Design review of a minibinder against D,D-heptose 1,7-bisphosphate phosphatase

The target is D,D-heptose 1,7-bisphosphate phosphatase from Sphingobacteriaceae.

Target sequence: MDTAKNKAVFLDRDGVLNKELGDYVCRLEDFQVLEHNFEALKELQNRGYLLIVATNQGGLAKGWYTEEQLATMHQHLKNLYAEHGVTFTDIYYCPHHPNFTGDCDCRKPKPGLLLRGIEQYNIDPAQSYFIGDRERDVEAGTAAGVTGILINSDQPISEMLDLIK

Starting binder sequence: QHIGPKTIFPIVSRDKDGEIVVILYLVYRDKDGEFVLIKLAVIKVDREELFRILIIIPEINRQQ

Predicted starting complex, target first:
């Protein structure tokens, strides 16, 4: 009662924060941050939203890249956004793939990554959004009780800002 | 966290003409504990209508 819940914008990574390749991003040189989203995310942050990344990284399960390589890409992402005044509260990823590591509760469209963030950061899902470029991934937000915002791959988030309170 | 009753949640997008599109889903857990999402409707709205829908949905979900 006395503690107000936070509100968040959950974000897919590929096609939202970095350029969609149509395949796994295995190397830092192929990880192209979408600079046209710096100002949009800063605006969402200024509206009081926590910014939280939730991404499937099944390439880890397939052995196509390592946890260290992924951490390098995510540090690069954080550094570039920080240069523009944007701080991600957290980056969640699912390292699983059903054909390689079996069932899990976190691979989108399952809501596990979002539910983890909701619990960890005391988030009100009714005031929160998930932005993704694939319907199945946005469905993870829906399953977690978060309003989904579906964009085309690499589409500027600025085009959707008037749909977010 | 468990979603017990059947609930309605939206996904919002813009179509190729820039119109706001709301996809309403029915969301529940099946007997095996898996999330089920069923499309109920796809509607085109203006921004005012969008925010009215987003206000009404929590009330609809409480009537479970």
């Amino acid at each position: 009662m006395d503690t107000a819940k936070n509100k968040a914008v959950f974000l897919d990574r590929d096609g939202v924060l970095n350029k969609e390749l149509g395949d796994y991003v295995c190397r830092l040189e192929d990880f192209q941050v979408l600079e046209h989203n710096f100002e949009a995310l800063k605006e969402l942050q200024n509206r009081g939203y926590l910014l939280i990344v939730a991404t499937n990284q099944g390439g880890l399960a397939k052995g196509w890249y390592t946890e260290e390589q992924l951490a390098t890409m995510h540090q690069h992402l954080k550094n570039l956004y920080a240069e523009h005044g944007v701080t991600f509260t957290d980056i969640y990823y699912c390292p699983h793939h059903p054909n390689f590591t079996g069932d899990c509760d976190c691979r989108k469209p399952k809501p596990g990554l979002l539910l983890r963030g909701i619990e960890q950061y005391n988030i009100d899902p009714a005031q929160s959004y998930f932005i993704g470029d694939r319907e199945r991934d946005v469905e993870a937000g829906t399953a977690a009780g978060v309003t989904g915002i579906l964009i085309n791959s690499d589409q500027p988030i600025s085009e959707m800002l008037d749909l977010i309170k | 966290q468990h979603i017990g009753p059947k609930t309605i949640f939206p996904i919002v997008s813009r179509d190729k003409d820039g119109e706001i599109v709301v996809i309403l889903y029915l969301v529940y857990r099946d007997k095996d504990g898996e999330f089920v999402l069923i499309k109920l409707a796809v509607i085109k709205v203006d921004r005012e209508e969008l925010f009215r829908i987003l206000i009404i949905i929590p009330e609809i979900n409480r009537q479970q």

Every structure here is modelled, and every effect on binding comes from a computed interface score rather than an experiment.

Round 1 pairs P10Y with L50F, and the variant is far inferior to the start by the score. In the starting binder, Pro10 on the first strand rests against target Thr147 and shares a backbone hydrogen bond with target Gly148, while Leu50 on the helix meets target Leu163. The variant cannot be placed reliably on the target, so neither new ring can be singled out. The start remains the incumbent.

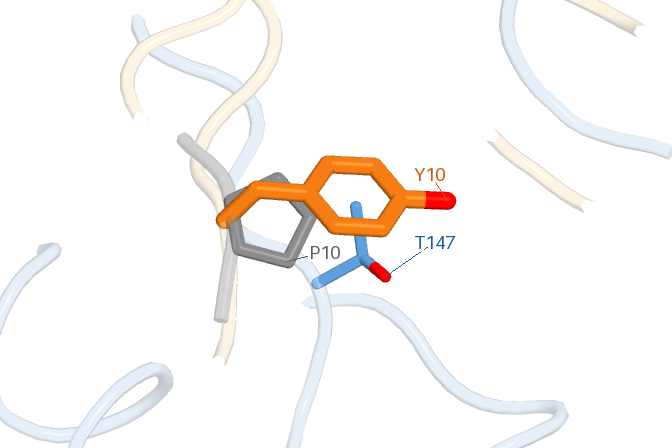
P10Y beside target Thr147, overlaid on the earlier pose, with the old side chain gray, the new one orange and the target blue. In every panel, a dashed line is a polar contact in that particular model; the text counts only contacts that most of the models share.

In round 2, P10V and E34D together are predicted to weaken binding. Valine removes the proline ring beside target Thr147, and aspartate shortens the third-strand side chain that forms a salt bridge with target Lys110. Either could matter, but the modelled complex is too uncertain to show what replaces those contacts.

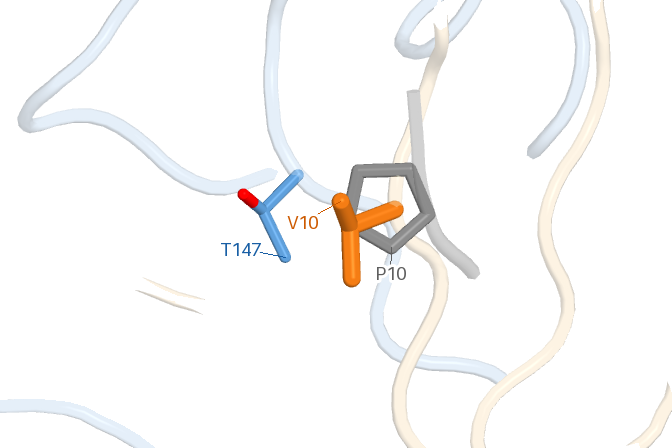
P10V superimposed on the earlier pose, with target Thr147.

Round 3 combines P10Y with R14V and is far inferior by the score. Binder Arg14, on the first strand, hydrogen-bonds to the backbone of target Glu159, lies against Met160 and Leu163, and pairs with Asp162 on the same target helix. Valine has neither that reach nor that charge. There is no dependable pose, however, and P10Y, shared with round 1, could be responsible.

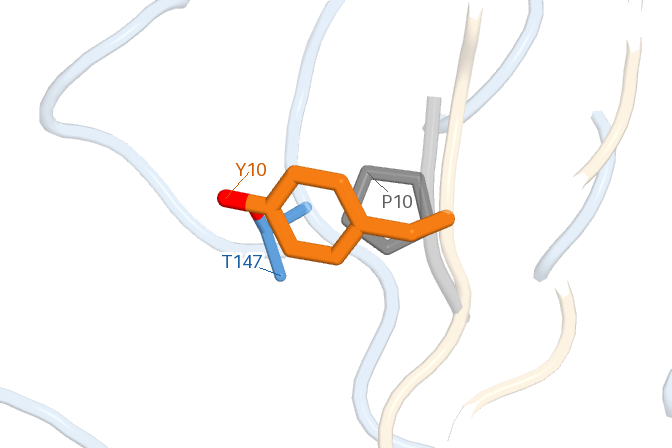
P10Y laid onto the earlier pose next to target Thr147.

Round 4 makes the single substitution F35Y, which is predicted to strengthen binding. Both rings sit on the binder's third strand and contact target Pro111 and Ala143. Tyrosine preserves the aromatic packing and adds a polar tip that may suit a partly exposed site, although no new contact explains the gain. The Tyr35 design becomes the incumbent.

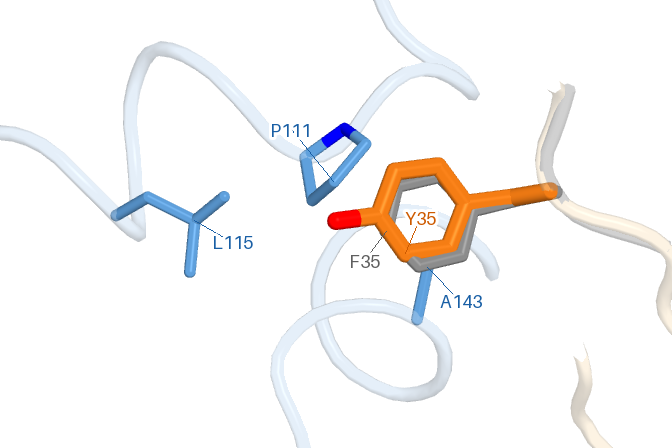
F35Y with target Pro111, Leu115 and Ala143.

F9T and V12W, in round 5, are predicted to weaken binding greatly. In the incumbent, Phe9 covers target Gly145, and Val12 makes backbone hydrogen bonds with target Gly148 and Leu150, joining the two proteins strand to strand. A bulky indole might disturb that pairing, but the variant's placement is uncertain and the two substitutions cannot be separated.

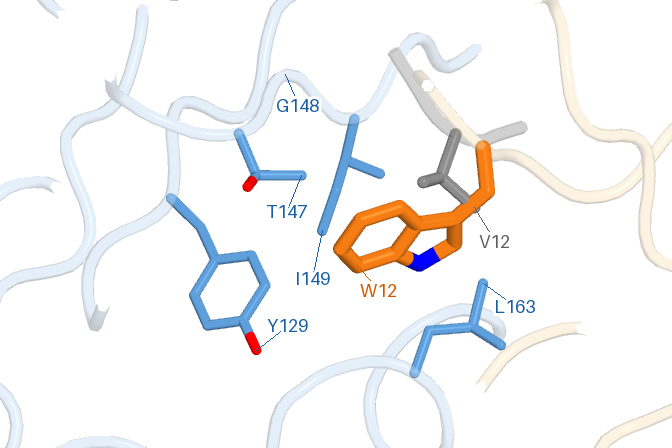
V12W among target Tyr129, Thr147, Gly148, Ile149 and Leu163.

Round 6 tries Y35W, and the result is inferior by the score. Tryptophan touches the same target residues as tyrosine, Pro111 and Ala143, so the larger ring gains no new partner. The contacts do not explain the decline, and the binder keeps Tyr35.

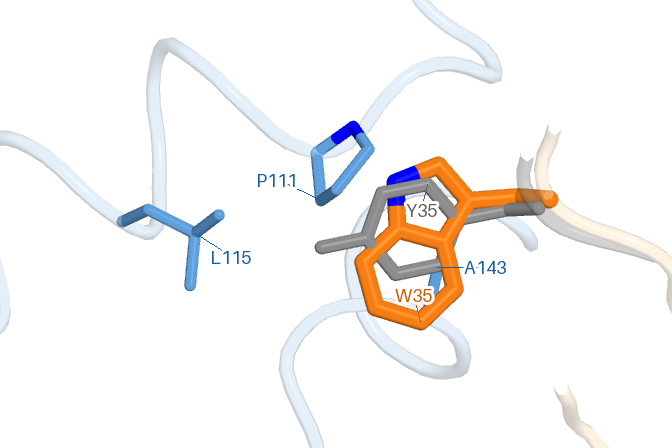
Y35W beside target Pro111, Leu115 and Ala143.

With L54T, round 7 is predicted to weaken binding. Leu54 on the binder's helix only grazes target Tyr129 and Thr147, and threonine makes no consistent contact at all. A shorter, more polar side chain plausibly gives up useful cover over this target surface, light as the original contact is.

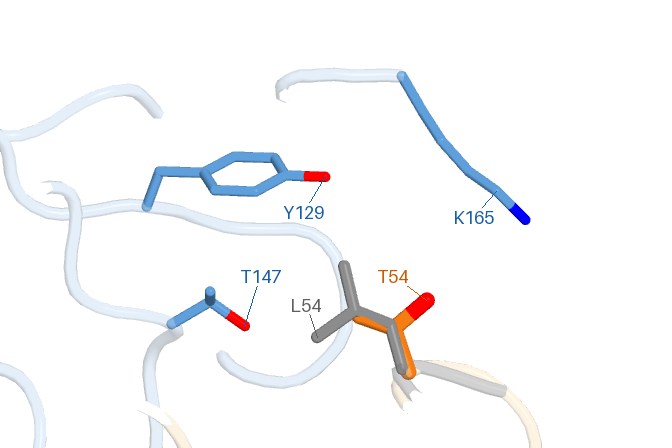
L54T with target Tyr129, Thr147 and Lys165.

Round 8 introduces F9H and R14W, a pair that is far inferior by the score. Binder His9 keeps target Gly145 and adds Thr142. Binder Trp14 lies against target Ile149, Met160 and Leu163, but forfeits the Asp162 salt bridge and the Glu159 hydrogen bond. Although binder Arg47 picks up a bridge to Asp162, binder Pro10, Ile11 and Ile20 lose their packing against target Thr147, Glu139 and Leu163, respectively. These scattered losses suggest that the binder shifts to accommodate the pair.

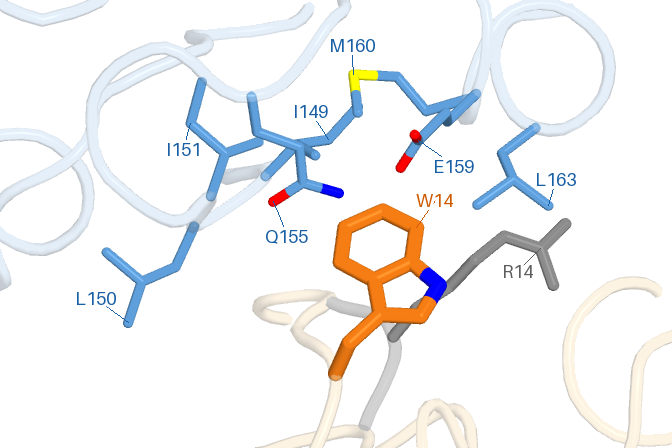
R14W among target Ile149, Leu150, Ile151, Gln155, Glu159, Met160 and Leu163.

Round 9 brings L50F and I55D to the binder's helix, and the variant is superior by the score. Phe50 presents a broader face than leucine to target Leu163. Where binder Ile55 only brushes target Lys165, Asp55 forms a salt bridge, a natural match for that positive charge. Binder Val12 also gains packing with target Ile149 and Leu163, and binder Leu54 with target Thr147, while binder Pro10 loses its packing with Thr147 and binder Arg14 with Leu163. Both substitutions enter the incumbent, and the gain cannot be assigned to either alone.

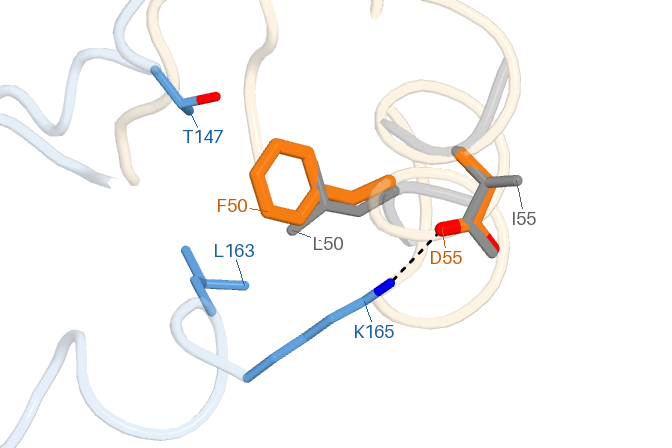
L50F and I55D with target Thr147, Leu163 and Lys165.

P10S, alone in round 10, is predicted to weaken binding sharply. Serine retains the backbone hydrogen bond to target Gly148, so the contacts offer no explanation. One inference is that proline's constrained backbone holds the binder's first strand in a useful shape, which would also fit the tyrosine and valine variants.

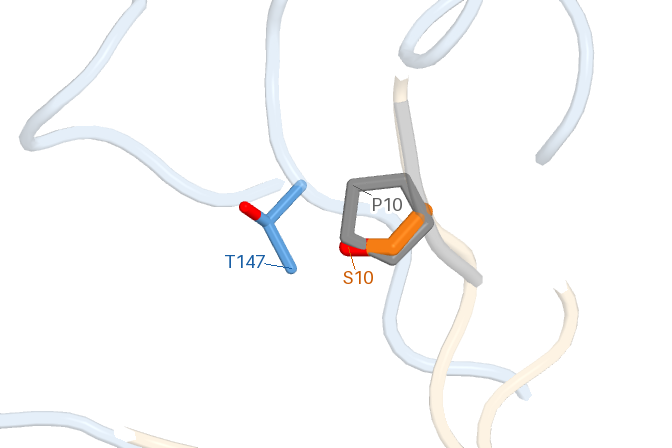
P10S next to target Thr147.

Round 11 couples I23A with F50T and proves far inferior by the score. Ile23, on the binder's second strand, has only a glancing contact with target Glu135, while binder Phe50 leans on target Leu163. Both substitutions remove hydrophobic bulk, which could cost packing at the interface or within the binder. No trustworthy pose emerges to distinguish these possibilities.

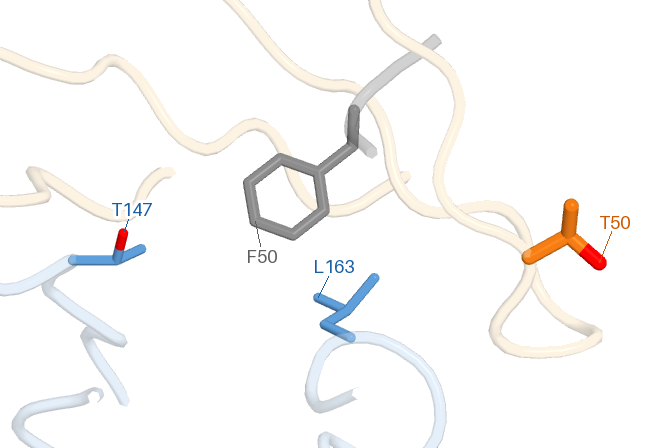
F50T overlaid on the earlier pose, with target Thr147 and Leu163.

Round 12 returns to Y35W, now alongside binder Phe50 and Asp55, and predicted binding is essentially unchanged. Either ring again meets target Pro111 and Ala143. The penalty seen in round 6 thus appears to depend on the rest of the design, but tryptophan offers no advantage in either setting and Tyr35 stays.

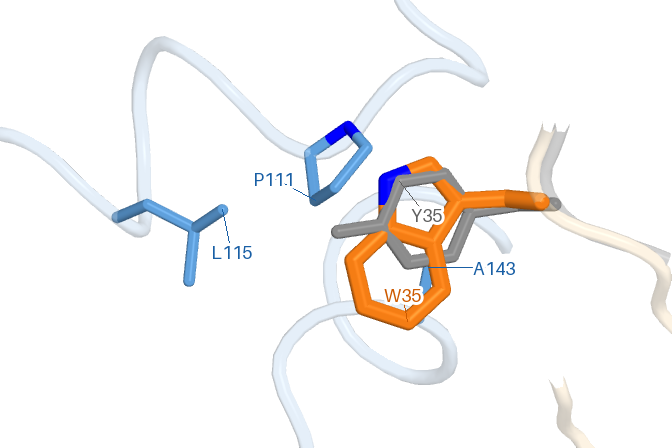
Y35W against target Pro111, Leu115 and Ala143.

In round 13, R14L with R47L is predicted to weaken binding substantially. Both binder arginines engage target Asp162 in the incumbent: Arg14 by a salt bridge, and Arg47, from the helix, by packing and a hydrogen bond to its backbone. Leucine side chains can make neither polar interaction. Removing both positive charges beside this acidic stretch is a plausible cost, though the variant has no reliable docking arrangement to confirm it.

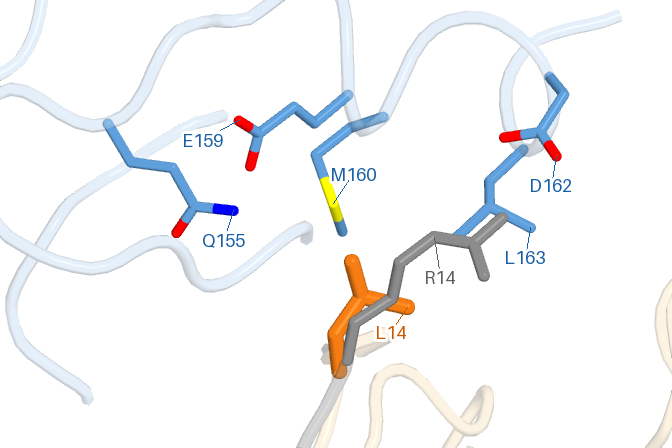
R14L superimposed on the earlier pose, with target Gln155, Glu159, Met160, Asp162 and Leu163.

Round 14 tests S13E and R14K, and the variant is far inferior by the score. Binder Glu13 touches target Leu150 as serine does. Binder Lys14 keeps arginine's links to target Glu159, Met160 and Asp162 and adds Leu163. Elsewhere, packing disappears between binder Tyr25 and target Thr142, and between binder Arg47 and target Asp162. A carboxylate beside a leucine may be unfavorable, but the contacts hardly account for so large a drop.

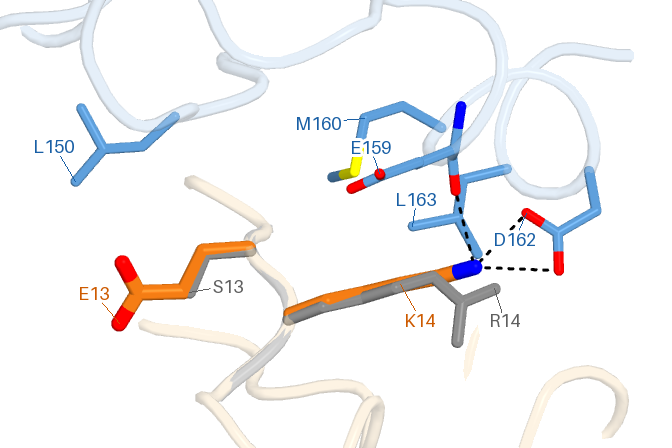
R14K and S13E with target Leu150, Glu159, Met160, Asp162 and Leu163.

F50M is the only substitution in round 15, and it is predicted to weaken binding greatly. Methionine still reaches target Leu163, so merely touching that residue is not enough. The rigid, flat phenyl ring probably fills this space better than a flexible chain, or better supports the binder's helix.

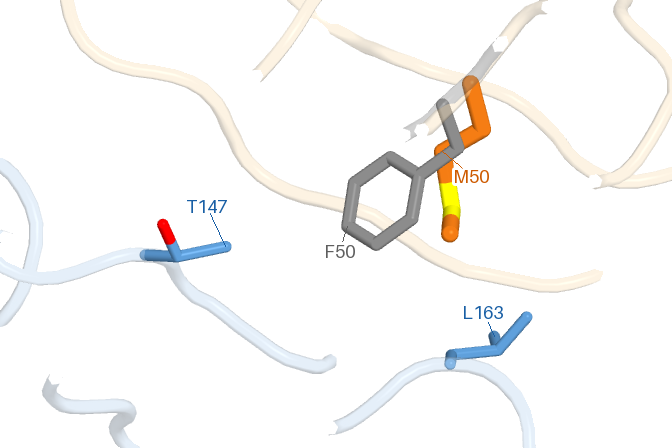
F50M beside target Thr147 and Leu163.

Round 16 combines I23K and F50K, which together are far inferior by the score. Binder Lys23 turns a marginal contact with target Glu135 into a salt bridge, but binder Lys50 leaves target Leu163 without finding another stable partner. The binder also loses the Val12 packing with target Ile149, the Glu34 bridge to target Lys110 and the Arg47 hydrogen bond to target Asp162. The new charge pair apparently cannot offset these losses.

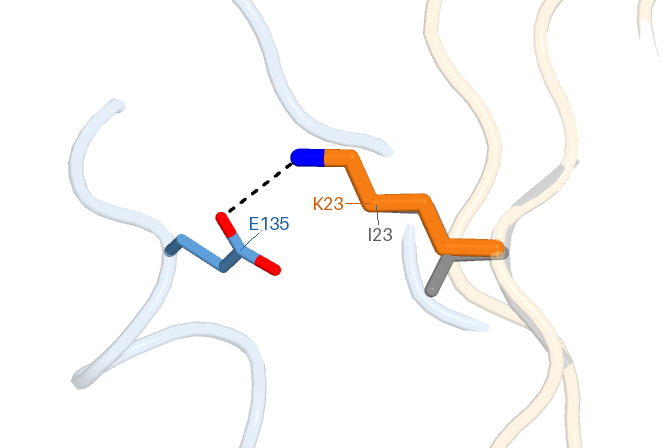
I23K with target Glu135.

Round 17 applies F9S and V12H and is predicted to weaken binding markedly. Binder Ser9 contacts target Thr142 in place of Gly145. Binder His12 preserves valine's strand pairing and packing, adding contact with target Tyr129 and another hydrogen bond to the Gly148 backbone. Binder Val27 gains target Thr142, but binder Ile11 loses target Glu139, binder Tyr25 its hydrogen bond to target Glu135, and binder Arg47 its packing with target Asp162. A larger, polar ring may fit poorly between target Ile149 and Leu163, consistent with round 5, though position 9 changes in both rounds.

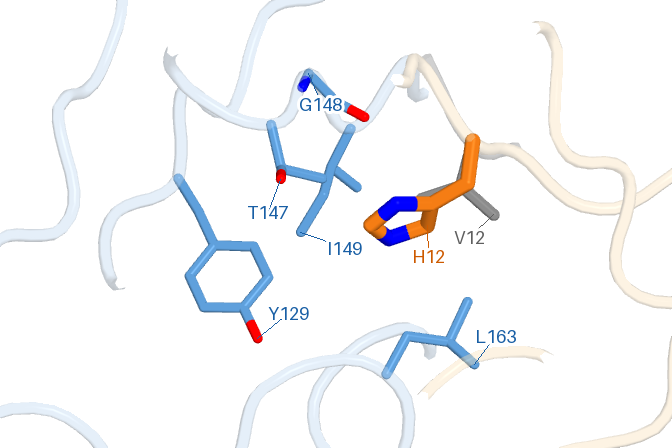
V12H among target Tyr129, Thr147, Gly148, Ile149 and Leu163.

Round 18 pairs F9Q with S13Y, and the variant is superior by the score. Binder Gln9 spans target Thr142 and Gly145, where the incumbent's phenylalanine meets only Gly145. Binder Tyr13 keeps serine's contact with target Leu150 and probably offers it more nonpolar surface. Binder Pro10 regains target Thr147, while binder Ile11 loses target Glu139. Either substitution could supply the gain, and both pass into the incumbent.

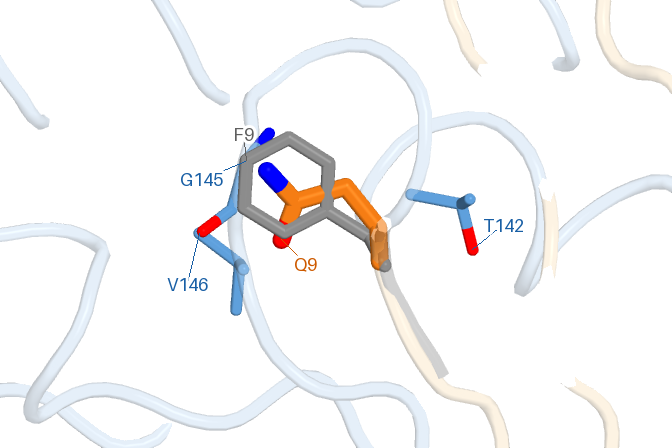
F9Q with target Thr142, Gly145 and Val146.

R14M and Y25H, in round 19, leave the design about level by the score. Binder Met14 stays against target Met160 without the Asp162 salt bridge. On the binder's second strand, His25 stays against target Thr142 without the Glu135 hydrogen bond. These polar links seem dispensable here, perhaps because the binder has other partners for the two acids in Arg47 and Lys39. The incumbent is retained.

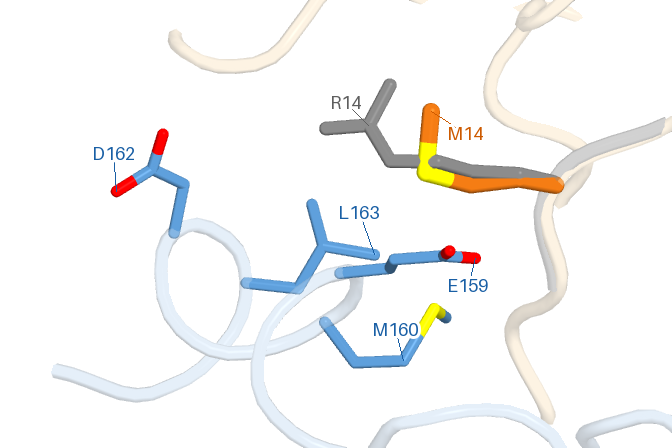
R14M beside target Glu159, Met160, Asp162 and Leu163.

The best design overall is that of round 18, carrying F9Q, S13Y, F35Y, L50F and I55D. It is far superior to the start by the score, and its interface is modelled with confidence.

Final binder sequence: QHIGPKTIQPIVYRDKDGEIVVILYLVYRDKDGEYVLIKLAVIKVDREEFFRILDIIPEINRQQ

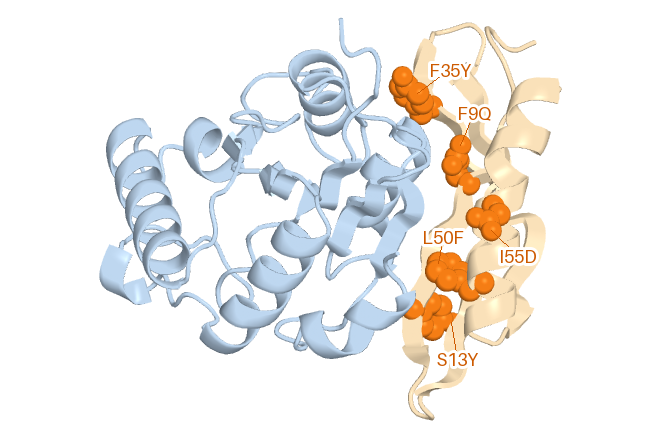
The whole final complex, with the target pale blue, the binder pale orange and side chains that differ from the start as orange spheres.

The predictions favor a binder whose first strand pairs with target Gly148 and Leu150 through the backbone at positions 10 and 12. Proline is preferred at 10, since serine fares much worse even with the hydrogen bond intact. Binder Ile11 covers target Val138, and compact Val12 fits against target Ile149 and Leu163; larger rings at 12 appear only in strongly disfavored pairs. On either side, glutamine at 9 and tyrosine at 13 are favored as a combination.

On the binder's helix, the predictions favor phenylalanine at 50 against target Leu163, leucine at 54 over target Tyr129 and Thr147, and aspartate at 55 facing target Lys165, though the aspartate is never tested alone. Binder Ile20 and Phe51, never varied, complete the hydrophobic cluster around Leu163. On the third strand, tyrosine at 35 is preferred over target Pro111 and Ala143, with nothing gained from tryptophan.

Near target Met160 and Asp162, a long side chain such as arginine or methionine is tolerated at binder position 14 with Arg47 in place, although lysine paired with Glu13 fares poorly. The changes to avoid, by these predictions, are replacing binder Pro10, putting a flexible, small or charged residue at 50, trading Leu54 for threonine, and exchanging both arginines for leucine. An added salt bridge or hydrogen bond is unlikely to improve predicted binding if the surrounding packing is lost with it.